Mutational analysis of an antibody interface with a Phytophthora parasitica protein

A surface that mixes carboxylates and amides with exposed aromatic rings poses a double problem: a binder must cover the nonpolar patches while replacing the hydrogen bonds that buried polar groups would otherwise make with water. Here an antibody Fv faces such a site on the DNA primase/nucleoside triphosphatase C-terminal domain-containing protein of Phytophthora parasitica. All structures and binding effects are computed, not measured.

Target sequence, possibly a single domain: MTTASNEGIVNYVNELKESGLNGIVHTESQGQYRVERDIMYQHYQRWCETAGEVPDKRSKFCEKLSKLDKRITFKRYKESGATPYGFFFPIDFNQV

Starting Fv: VH: DVQLQESGPSLVKPSQTLSLTCSVTGDSVTKRVWSWIRKFPGNRLEYMGFVGMSGFTLYNPSLKSRISITRDTSKNQYYLDLNSVTTEDTATYYCANGKGEYWGQGTLVTVSA VL: DIVLTQSPATLSVTPGNSVSLSCRASQSVGISLHWYQQKSHESPRLLIKYANQLESGIPSRFSGSGSGTDFTLSINSVETEDFGMYFCQQDSFWPITFGGGTKLEIK

Predicted starting complex, target first:
Amino acid sequence: MTTASNEGIVNYVNELKESGLNGIVHTESQGQYRVERDIMYQHYQRWCETAGEVPDKRSKFCEKLSKLDKRITFKRYKESGATPYGFFFPIDFNQV
Amino acid sequence: DVQLQESGPSLVKPSQTLSLTCSVTGDSVTKRVWSWIRKFPGNRLEYMGFVGMSGFTLYNPSLKSRISITRDTSKNQYYLDLNSVTTEDTATYYCANGKGEYWGQGTLVTVSA
Amino acid sequence: DIVLTQSPATLSVTPGNSVSLSCRASQSVGISLHWYQQKSHESPRLLIKYANQLESGIPSRFSGSGSGTDFTLSINSVETEDFGMYFCQQDSFWPITFGGGTKLEIK
């Protein structure tokens, strides 16, 4: 069975542009909003369930999300002696 | 131009379900995030929740067990159902898009025995 | 939930004078703070988005400033059509919350 294509992630990003990061745990840092990788992926998975989409695996999701919109970056950050991964969004990401 | 209009009963008895309709013209109900907001007596506003472009919903935790927001794409409408109302649910109810650019005119719903 | 505290609760002003309305957040909301006007028997109207961006169609006498926890809406040379309620709203954290409002009234 063929899995979902880039169209599902594109639709997810388009909804984020309308709703912003509401309902997603995020932190303001240096003029951006940061969402921890697994929190972001879990939200994407729940969105896919509602939308009837088959989610990409986490590694593929992380690769694709930052390529779909240049304002979204994916990088490590320091927190309490660890260096987790996160997605970084401009504060005005949901602006038309 | 996008326009929104609320409709439904103006009087609901305690313990019943409050059901409202928002009719959307000028845009598809699938193309935006759509929300319900209410204004209590005394000018307090509460963001109740929204339905997203995919049908994804998010509800204010204060209302989660009682609230449902749904939509009908063929009628270009979305709906509020609020279960088990009390007199404290008396408010003016507004539909709006998620960014707050377009609002309906508002409808006063009184909950009274 | 993020609490937005607006002050003063009521502000009396003579048309032609300028005013500032305060909104303070219980924790940082960055610039995700928006201002609405609501006149009697009308729906809320978006004035300012993202702390300082004037919404299309809003007169330039309205302006916004601030970031983090402390925000200000300024009205330069208040006009008679400006009287009514003003609410701030944050959407940095769920649930979205509004301030308690400031009533702007004629002195």
């Amino acid at each position: 069975m063929t899995t979902a294509s880039n169209e599902g992630i594109v639709n997810y990003v388009n909804e984020l542009k309308e709703s912003g990061l509401n309902g997603i745990v995020h932190t303001e840092s240096q003029g951006q909003y940061r969402v921890e990788r697994d929190i972001m992926y879990q939200h994407y998975q729940r969105w896919c369930e509602t939308a009837g989409e088959v989610p990409d695996k986490r590694s593929k999701f992380c690769e694709k999300l930052s390529k779909l919109d240049k304002r979204i970056t994916f990088k490590r950050y320091k927190e309490s002696g660890a260096t987790p991964y996160g997605f970084f969004f401009p504060i005005d990401f949901n602006q038309v | 131009d996008v326009q929104l209009q609320e409709s439904g009963p103006s009087l609901v008895k305690p313990s019943q379900t409050l059901s409202l309709t928002c009719s959307v013209t000028g845009d598809s109900v699938t193309k935006r995030v759509w929300s319900w907001i209410r204004k209590f007596p005394g000018n307090r506003l509460e963001y109740m929740g929204f339905v997203g472009m995919s049908g994804f919903t998010l509800y204010n935790p204060s209302l989660k067990s009682r609230i449902s927001i749904t939509r009908d794409t063929s009628k270009n409408q979305y709906y509020l159902d609020l279960n088990s109302v009390t007199t404290e649910d008396t408010a003016t109810y507004y539909c709006a898009n998620g960014k707050g650019e377009y609002w309906g005119q508002g409808t006063l719903v009184t909950v009274s025995a | 939930d993020i609490v937005l505290t607006q002050s003063p609760a009521t502000l009396s002003v003579t048309p032609g004078n300028s005013v500032s309305l305060s909104c303070r957040a219980s924790q940082s909301v960055g610039i995700s703070l928006h201002w609405y006007q609501q006149k009697s028997h009308e729906s809320p109207r978006l004035l300012i988005k993202y702390a300082n961006q004037l919404e299309s169609g809003i007169p330039s006498r309205f302006s916004g400033s601030g970031s983090g926890t402390d925000f200000t809406l300024s009205i330069n040379s208040v006009e008679t059509e400006d009287f009514g309620m003003y609410f701030c709203q944050q959407d940095s954290f769920w649930p979205i919350t509004f301030g308690g409002g400031t009533k702007l009234e004629i002195k």

The prefixes H: and L: mark heavy- and light-chain residues, and target residues carry none. Numbering is sequential along each chain and follows no antibody convention. Initially, the heavy chain meets the helical residues E15, E18, S19, R46 and W47, while the light chain reaches Y33 and the loops around N22 and N94. Each round is compared with the parent sequence, the best design up to that point.

(1) The combination of H:M53Y, L:I31G and L:I96T underperforms the starting design in silico by a wide margin. In the parent, H:M53 lies against N14, E15 and E18, L:I31 against I91, and L:I96 against N22. The variant cannot be placed reliably. Replacing a flexible side chain with a ring while trimming two hydrophobic ones may spoil the fit, but the effects cannot be separated.

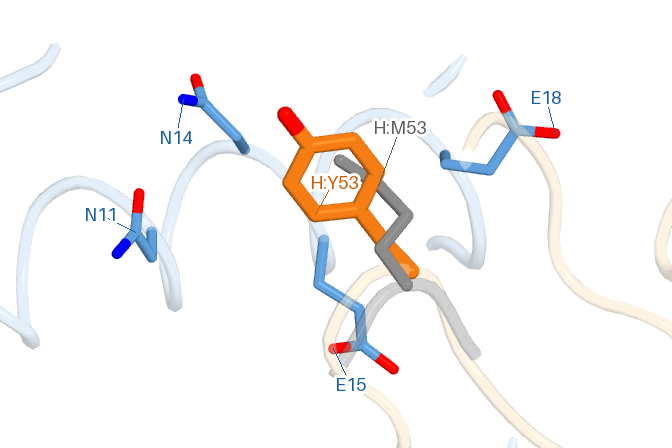
H:M53Y beside N11, N14, E15 and E18, with the old side chain in gray, the new one in orange and target residues in blue. Dashes in these pictures mark polar contacts in a single prediction; the description keeps to bonds found in a majority of the models.

(2) For H:M53S, H:F56Y and L:G30A together, the predicted effect is strongly negative. Serine is probably too short to reproduce the methionine's packing, tyrosine adds a hydroxyl to the ring resting on R46 and W47, and alanine adds a methyl where glycine grazes E28 and Y33. No dependable bound structure emerges, and any of the three could be responsible.

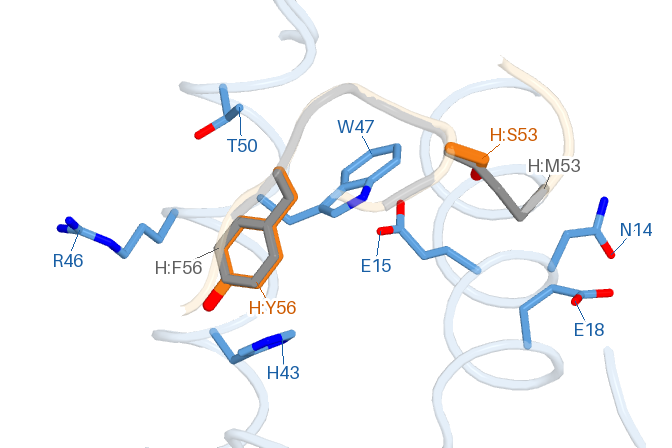
H:F56Y and H:M53S with target residues N14, E15, E18, H43, R46, W47 and T50.

(3) L:S92Q, in CDR-L3, greatly underperforms in silico. The serine hydrogen-bonds to Y33 and, through its backbone, to H26. Glutamine's placement is uncertain; although it is also polar, it may be too long for a position so close to the target.

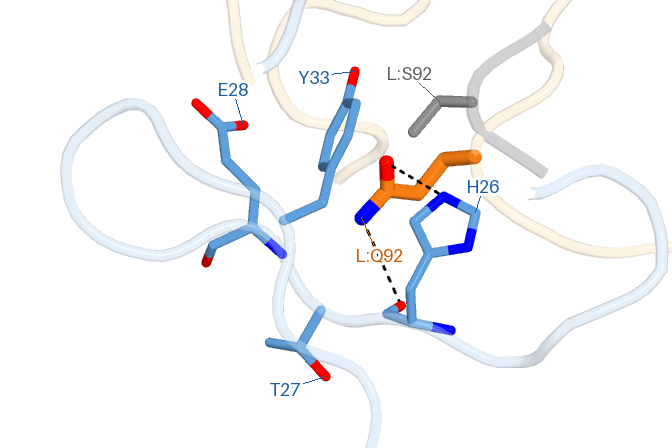
L:S92Q near target residues H26, T27, E28 and Y33.

(4) H:L58T, in CDR-H2, has a large positive predicted effect and enters the parent sequence. Leucine packs against G23, whereas threonine only brushes N22 and G23. Elsewhere, H:F56 gains contact with H43 and L:S28 loses its hydrogen bond to E28. A smaller, more polar residue beside this target loop may let the neighbouring phenylalanine settle against its helix.

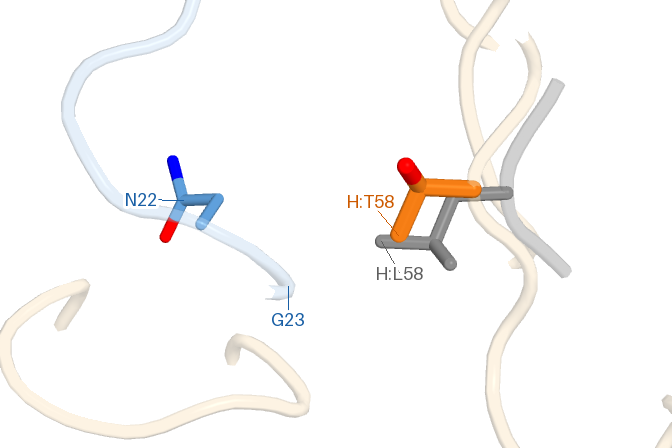
H:L58T beside target residues N22 and G23.

(5) With H:G52S, the design falls far short of the new parent in silico. The glycine makes only marginal contact with E15, but it directly precedes two residues whose backbones bond to that glutamate. The variant has no reliable pose, so crowding or a distorted CDR-H2 turn remains a conjecture.

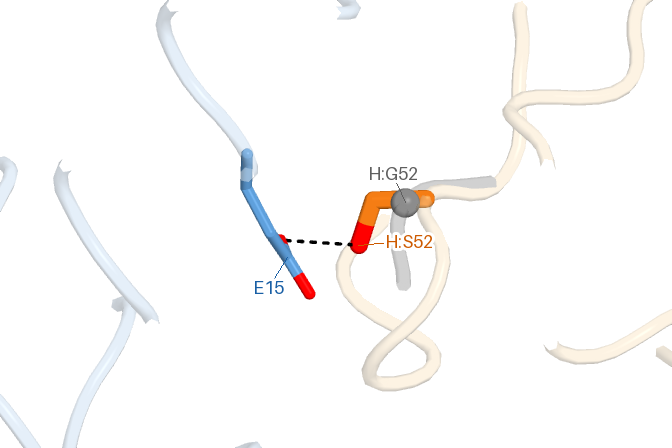
H:G52S next to target residue E15.

(6) H:T58I produces a strongly negative predicted effect, and threonine stays. Its light contact with N22 and G23 has no trustworthy counterpart in the variant model. Both residues are β-branched, so branching alone does not explain threonine's advantage. Together with the leucine result, this suggests a preference for smaller size or a hydroxyl.

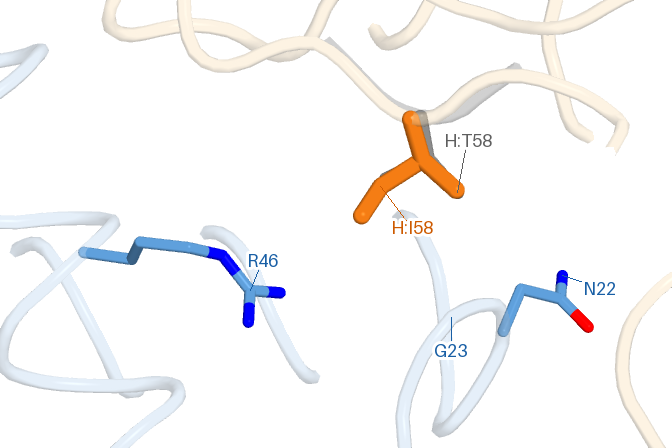
H:T58I with target residues N22, G23 and R46.

(7) The CDR-L3 mutation L:W94S underperforms severely in silico. Tryptophan covers both N22 and G23, while serine reaches only G23, and L:Y50 also loses its packing against I91 and D92. A broad indole suits the exposed backbone around a glycine, and its removal may shift how the light chain sits.

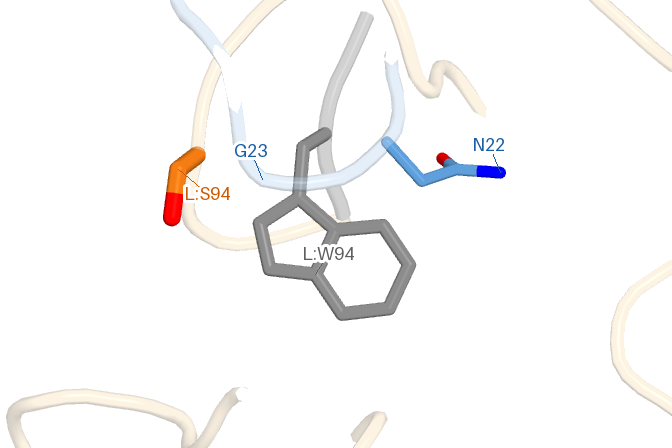
L:W94S at target residues N22 and G23.

(8) For H:F56N, the predicted effect is large and negative. The parent's phenyl ring contacts H43, R46, W47 and T50 along one helical face. The variant's binding geometry is unresolved, but a small amide is unlikely to replace so much nonpolar surface.

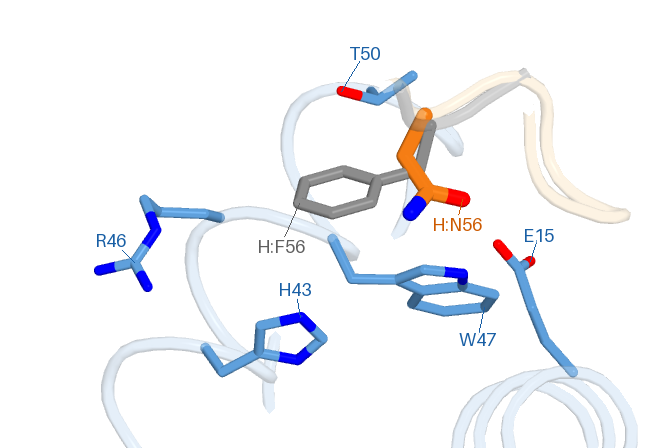
H:F56N, overlaid on the parent's pose, with target residues E15, H43, R46, W47 and T50.

(9) Introduced together, H:S54Y, L:S32Q and L:I96F leave the design far behind the parent in silico. H:S54 hydrogen-bonds to E15 and W47, L:S32 bonds to Y33, and L:I96 rests on N22. All three replacements are larger, which makes crowding plausible, although there is no credible complex in which to locate it.

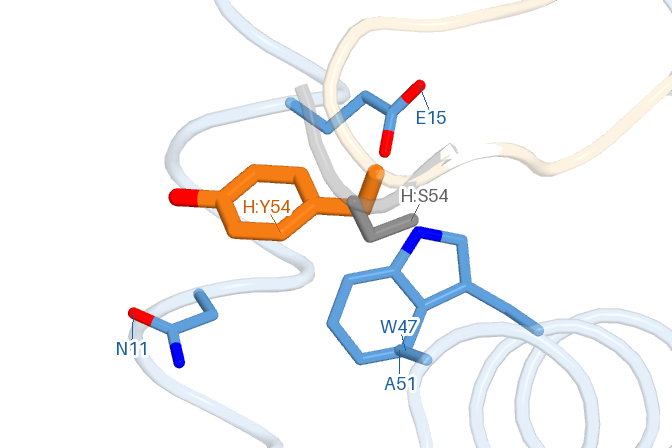
H:S54Y among target residues N11, E15, W47 and A51.

(10) The set H:S54I, L:I31G and L:D91Q has a negative predicted effect. Isoleucine packs against W47, T50 and A51 but gives up the hydrogen bonds to E15 and W47. Glycine loses most of the contact with I91, and glutamine, like the aspartate before it, only skims the target. New packing of L:K49 on Q95 and L:S92 on Y33 apparently fails to compensate, though no single mutation can be blamed.

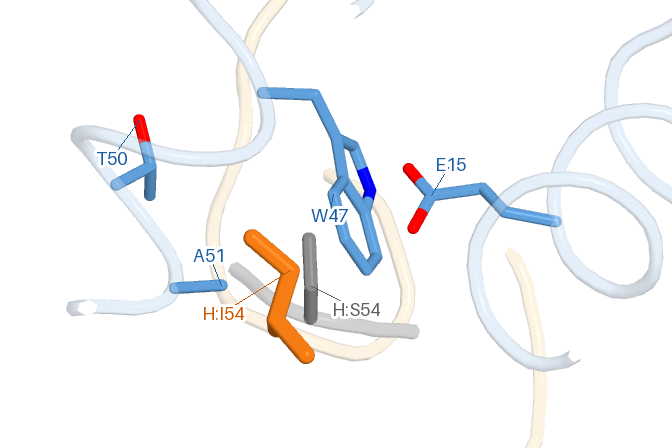
H:S54I with target residues E15, W47, T50 and A51.

(11) L:S32F, in CDR-L1, underperforms heavily in silico. Phenylalanine lacks the hydroxyl that bonds to Y33 and needs much more room. Either change could matter, and the modelled pose is too uncertain to distinguish them.

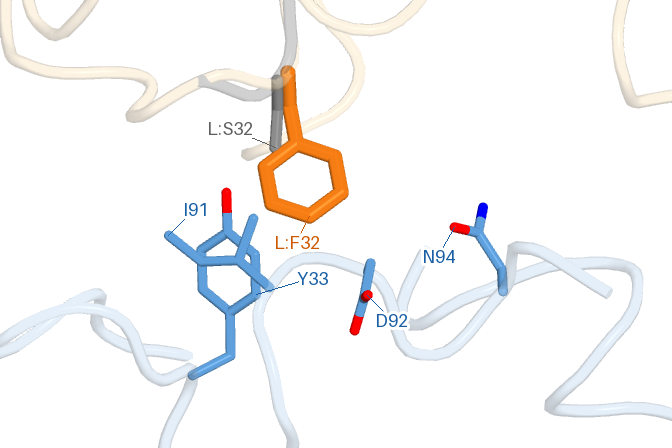
L:S32F near target residues Y33, I91, D92 and N94.

(12) L:D91N outperforms in silico and is carried forward alongside H:L58T. Aspartate scarcely reaches N22, whereas asparagine hydrogen-bonds to N22 and the Q95 backbone, bonds through its own backbone to N94, and packs against V96. L:H34 also meets V96, and L:Y50 and L:S92 gain bonds to N94. In exchange, H:K99 loses its packing on E18 and its bond to N94, and L:Y50 leaves I91. Removing a charge at nearly constant size may make it easier to bury this position against the target's terminal loop.

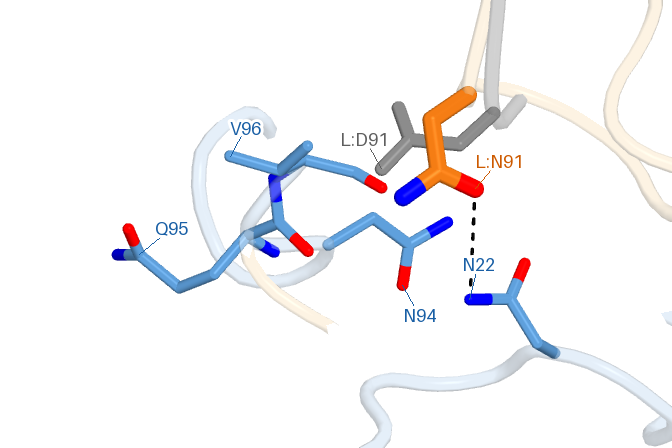
L:D91N with target residues N22, N94, Q95 and V96.

(13) The predicted effect of L:F93Y is negative. Phenylalanine lies against H26 and T27, but tyrosine keeps only a glancing contact with H26. The bonds from L:N91 to N22 and from the L:S92 backbone to N94 also disappear, suggesting that in this parent the added hydroxyl displaces CDR-L3.

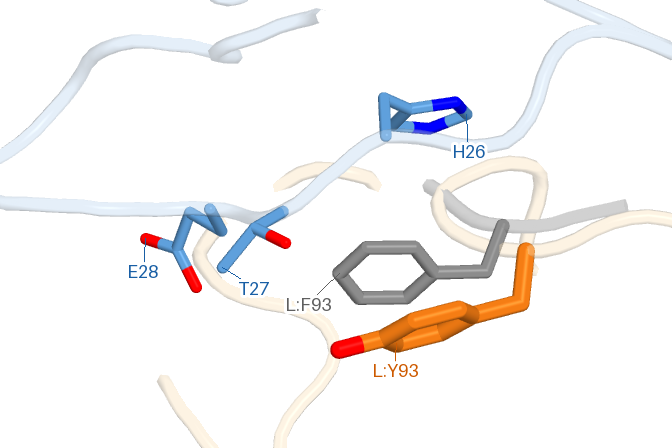
L:F93Y beside target residues H26, T27 and E28.

(14) The L:N91A variant underperforms its parent in silico. Alanine barely reaches N22 and retains none of asparagine's hydrogen bonds or its V96 packing. L:Y50 and L:S92 lose their bonds to N94, although L:S28 regains one to E28. Neutrality alone therefore seems insufficient, and the amide probably helps organize this region.

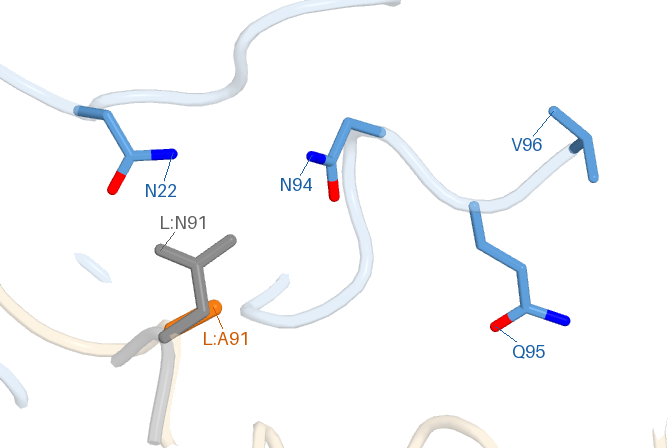
L:N91A with target residues N22, N94, Q95 and V96.

(15) H:S54N gives a negative predicted effect. Asparagine still bonds to W47, adds a bond to its backbone and extends the packing to T50 and A51, while H:K99 regains packing on E18. However, both of serine's hydrogen bonds to E15 are lost, as with isoleucine in round 10. Holding this carboxylate appears to matter more than covering extra surface.

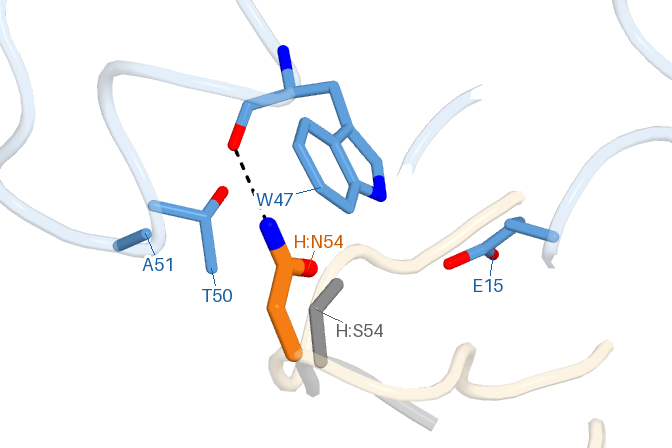
H:S54N among target residues E15, W47, T50 and A51.

(16) With H:G98I, L:G30V and L:F93Y, the design outperforms the parent in silico, and all three are kept. H:I98 packs against S19, where glycine only grazed V96, and L:V30 brings a previously unengaged position onto E28 and I91. L:Y93 gives up T27 but now keeps H26 and bonds to the E28 backbone. L:N91 trades its bond to N22 for one to the N94 backbone, and L:S92 loses its bond to N94. Because L:F93Y alone is unfavorable, one or both aliphatic additions probably offset it or help it fit.

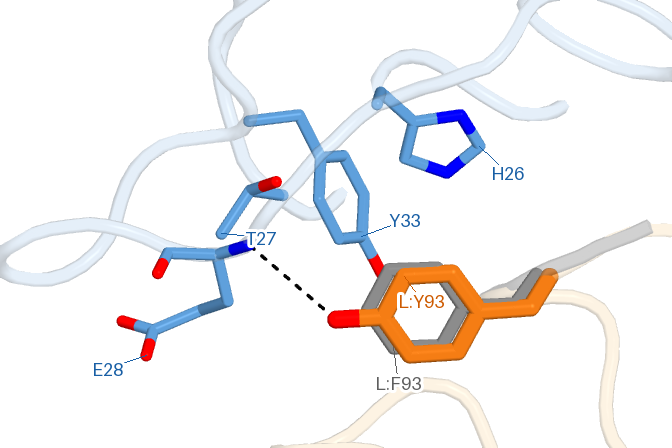
L:F93Y with target residues H26, T27, E28 and Y33.

The round 16 design is the best overall and far outperforms the starting Fv in silico. It carries H:L58T, H:G98I, L:G30V, L:D91N and L:F93Y.

Final Fv: VH: DVQLQESGPSLVKPSQTLSLTCSVTGDSVTKRVWSWIRKFPGNRLEYMGFVGMSGFTTYNPSLKSRISITRDTSKNQYYLDLNSVTTEDTATYYCANIKGEYWGQGTLVTVSA VL: DIVLTQSPATLSVTPGNSVSLSCRASQSVVISLHWYQQKSHESPRLLIKYANQLESGIPSRFSGSGSGTDFTLSINSVETEDFGMYFCQQNSYWPITFGGGTKLEIK

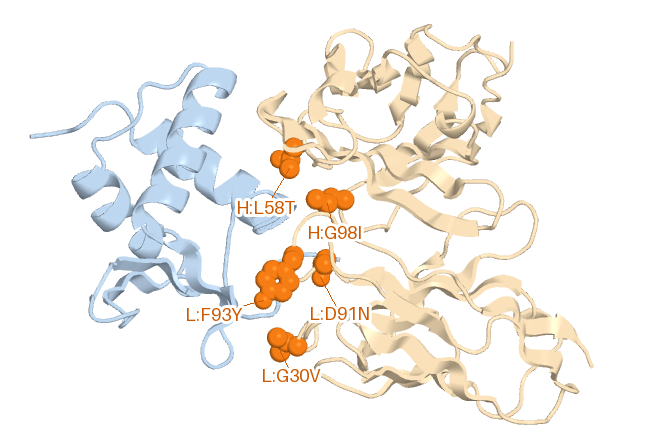
The whole final complex, with the target in pale blue, the binder in pale orange and side chains that differ from the start as orange spheres.

The predictions favor large aromatic residues on the target's exposed faces and compact polar residues at its hydrogen-bonding groups. H:F56 covers the helix from H43 to T50, and L:W94 covers N22 and G23. Serine is preferred at H:54, where it holds E15 and W47, and at L:32 and L:92, which both engage Y33. CDR-H2 does best with glycine at H:52 and threonine at H:58, while asparagine at L:91 suits the loop around N94. H:K99 retains a salt bridge to E18, though its contribution is untested.

Aliphatic side chains at H:98 and L:30 are favored as a set with L:Y93, and the case for keeping H:M53, L:I31 and L:I96 likewise rests on combined mutations. The models argue against enlarging the three serines, shrinking H:F56 or L:W94, or placing a bulky aliphatic residue at H:58. They also disfavor aspartate or alanine at L:91, and extra packing gained at the cost of the hydrogen bonds to E15.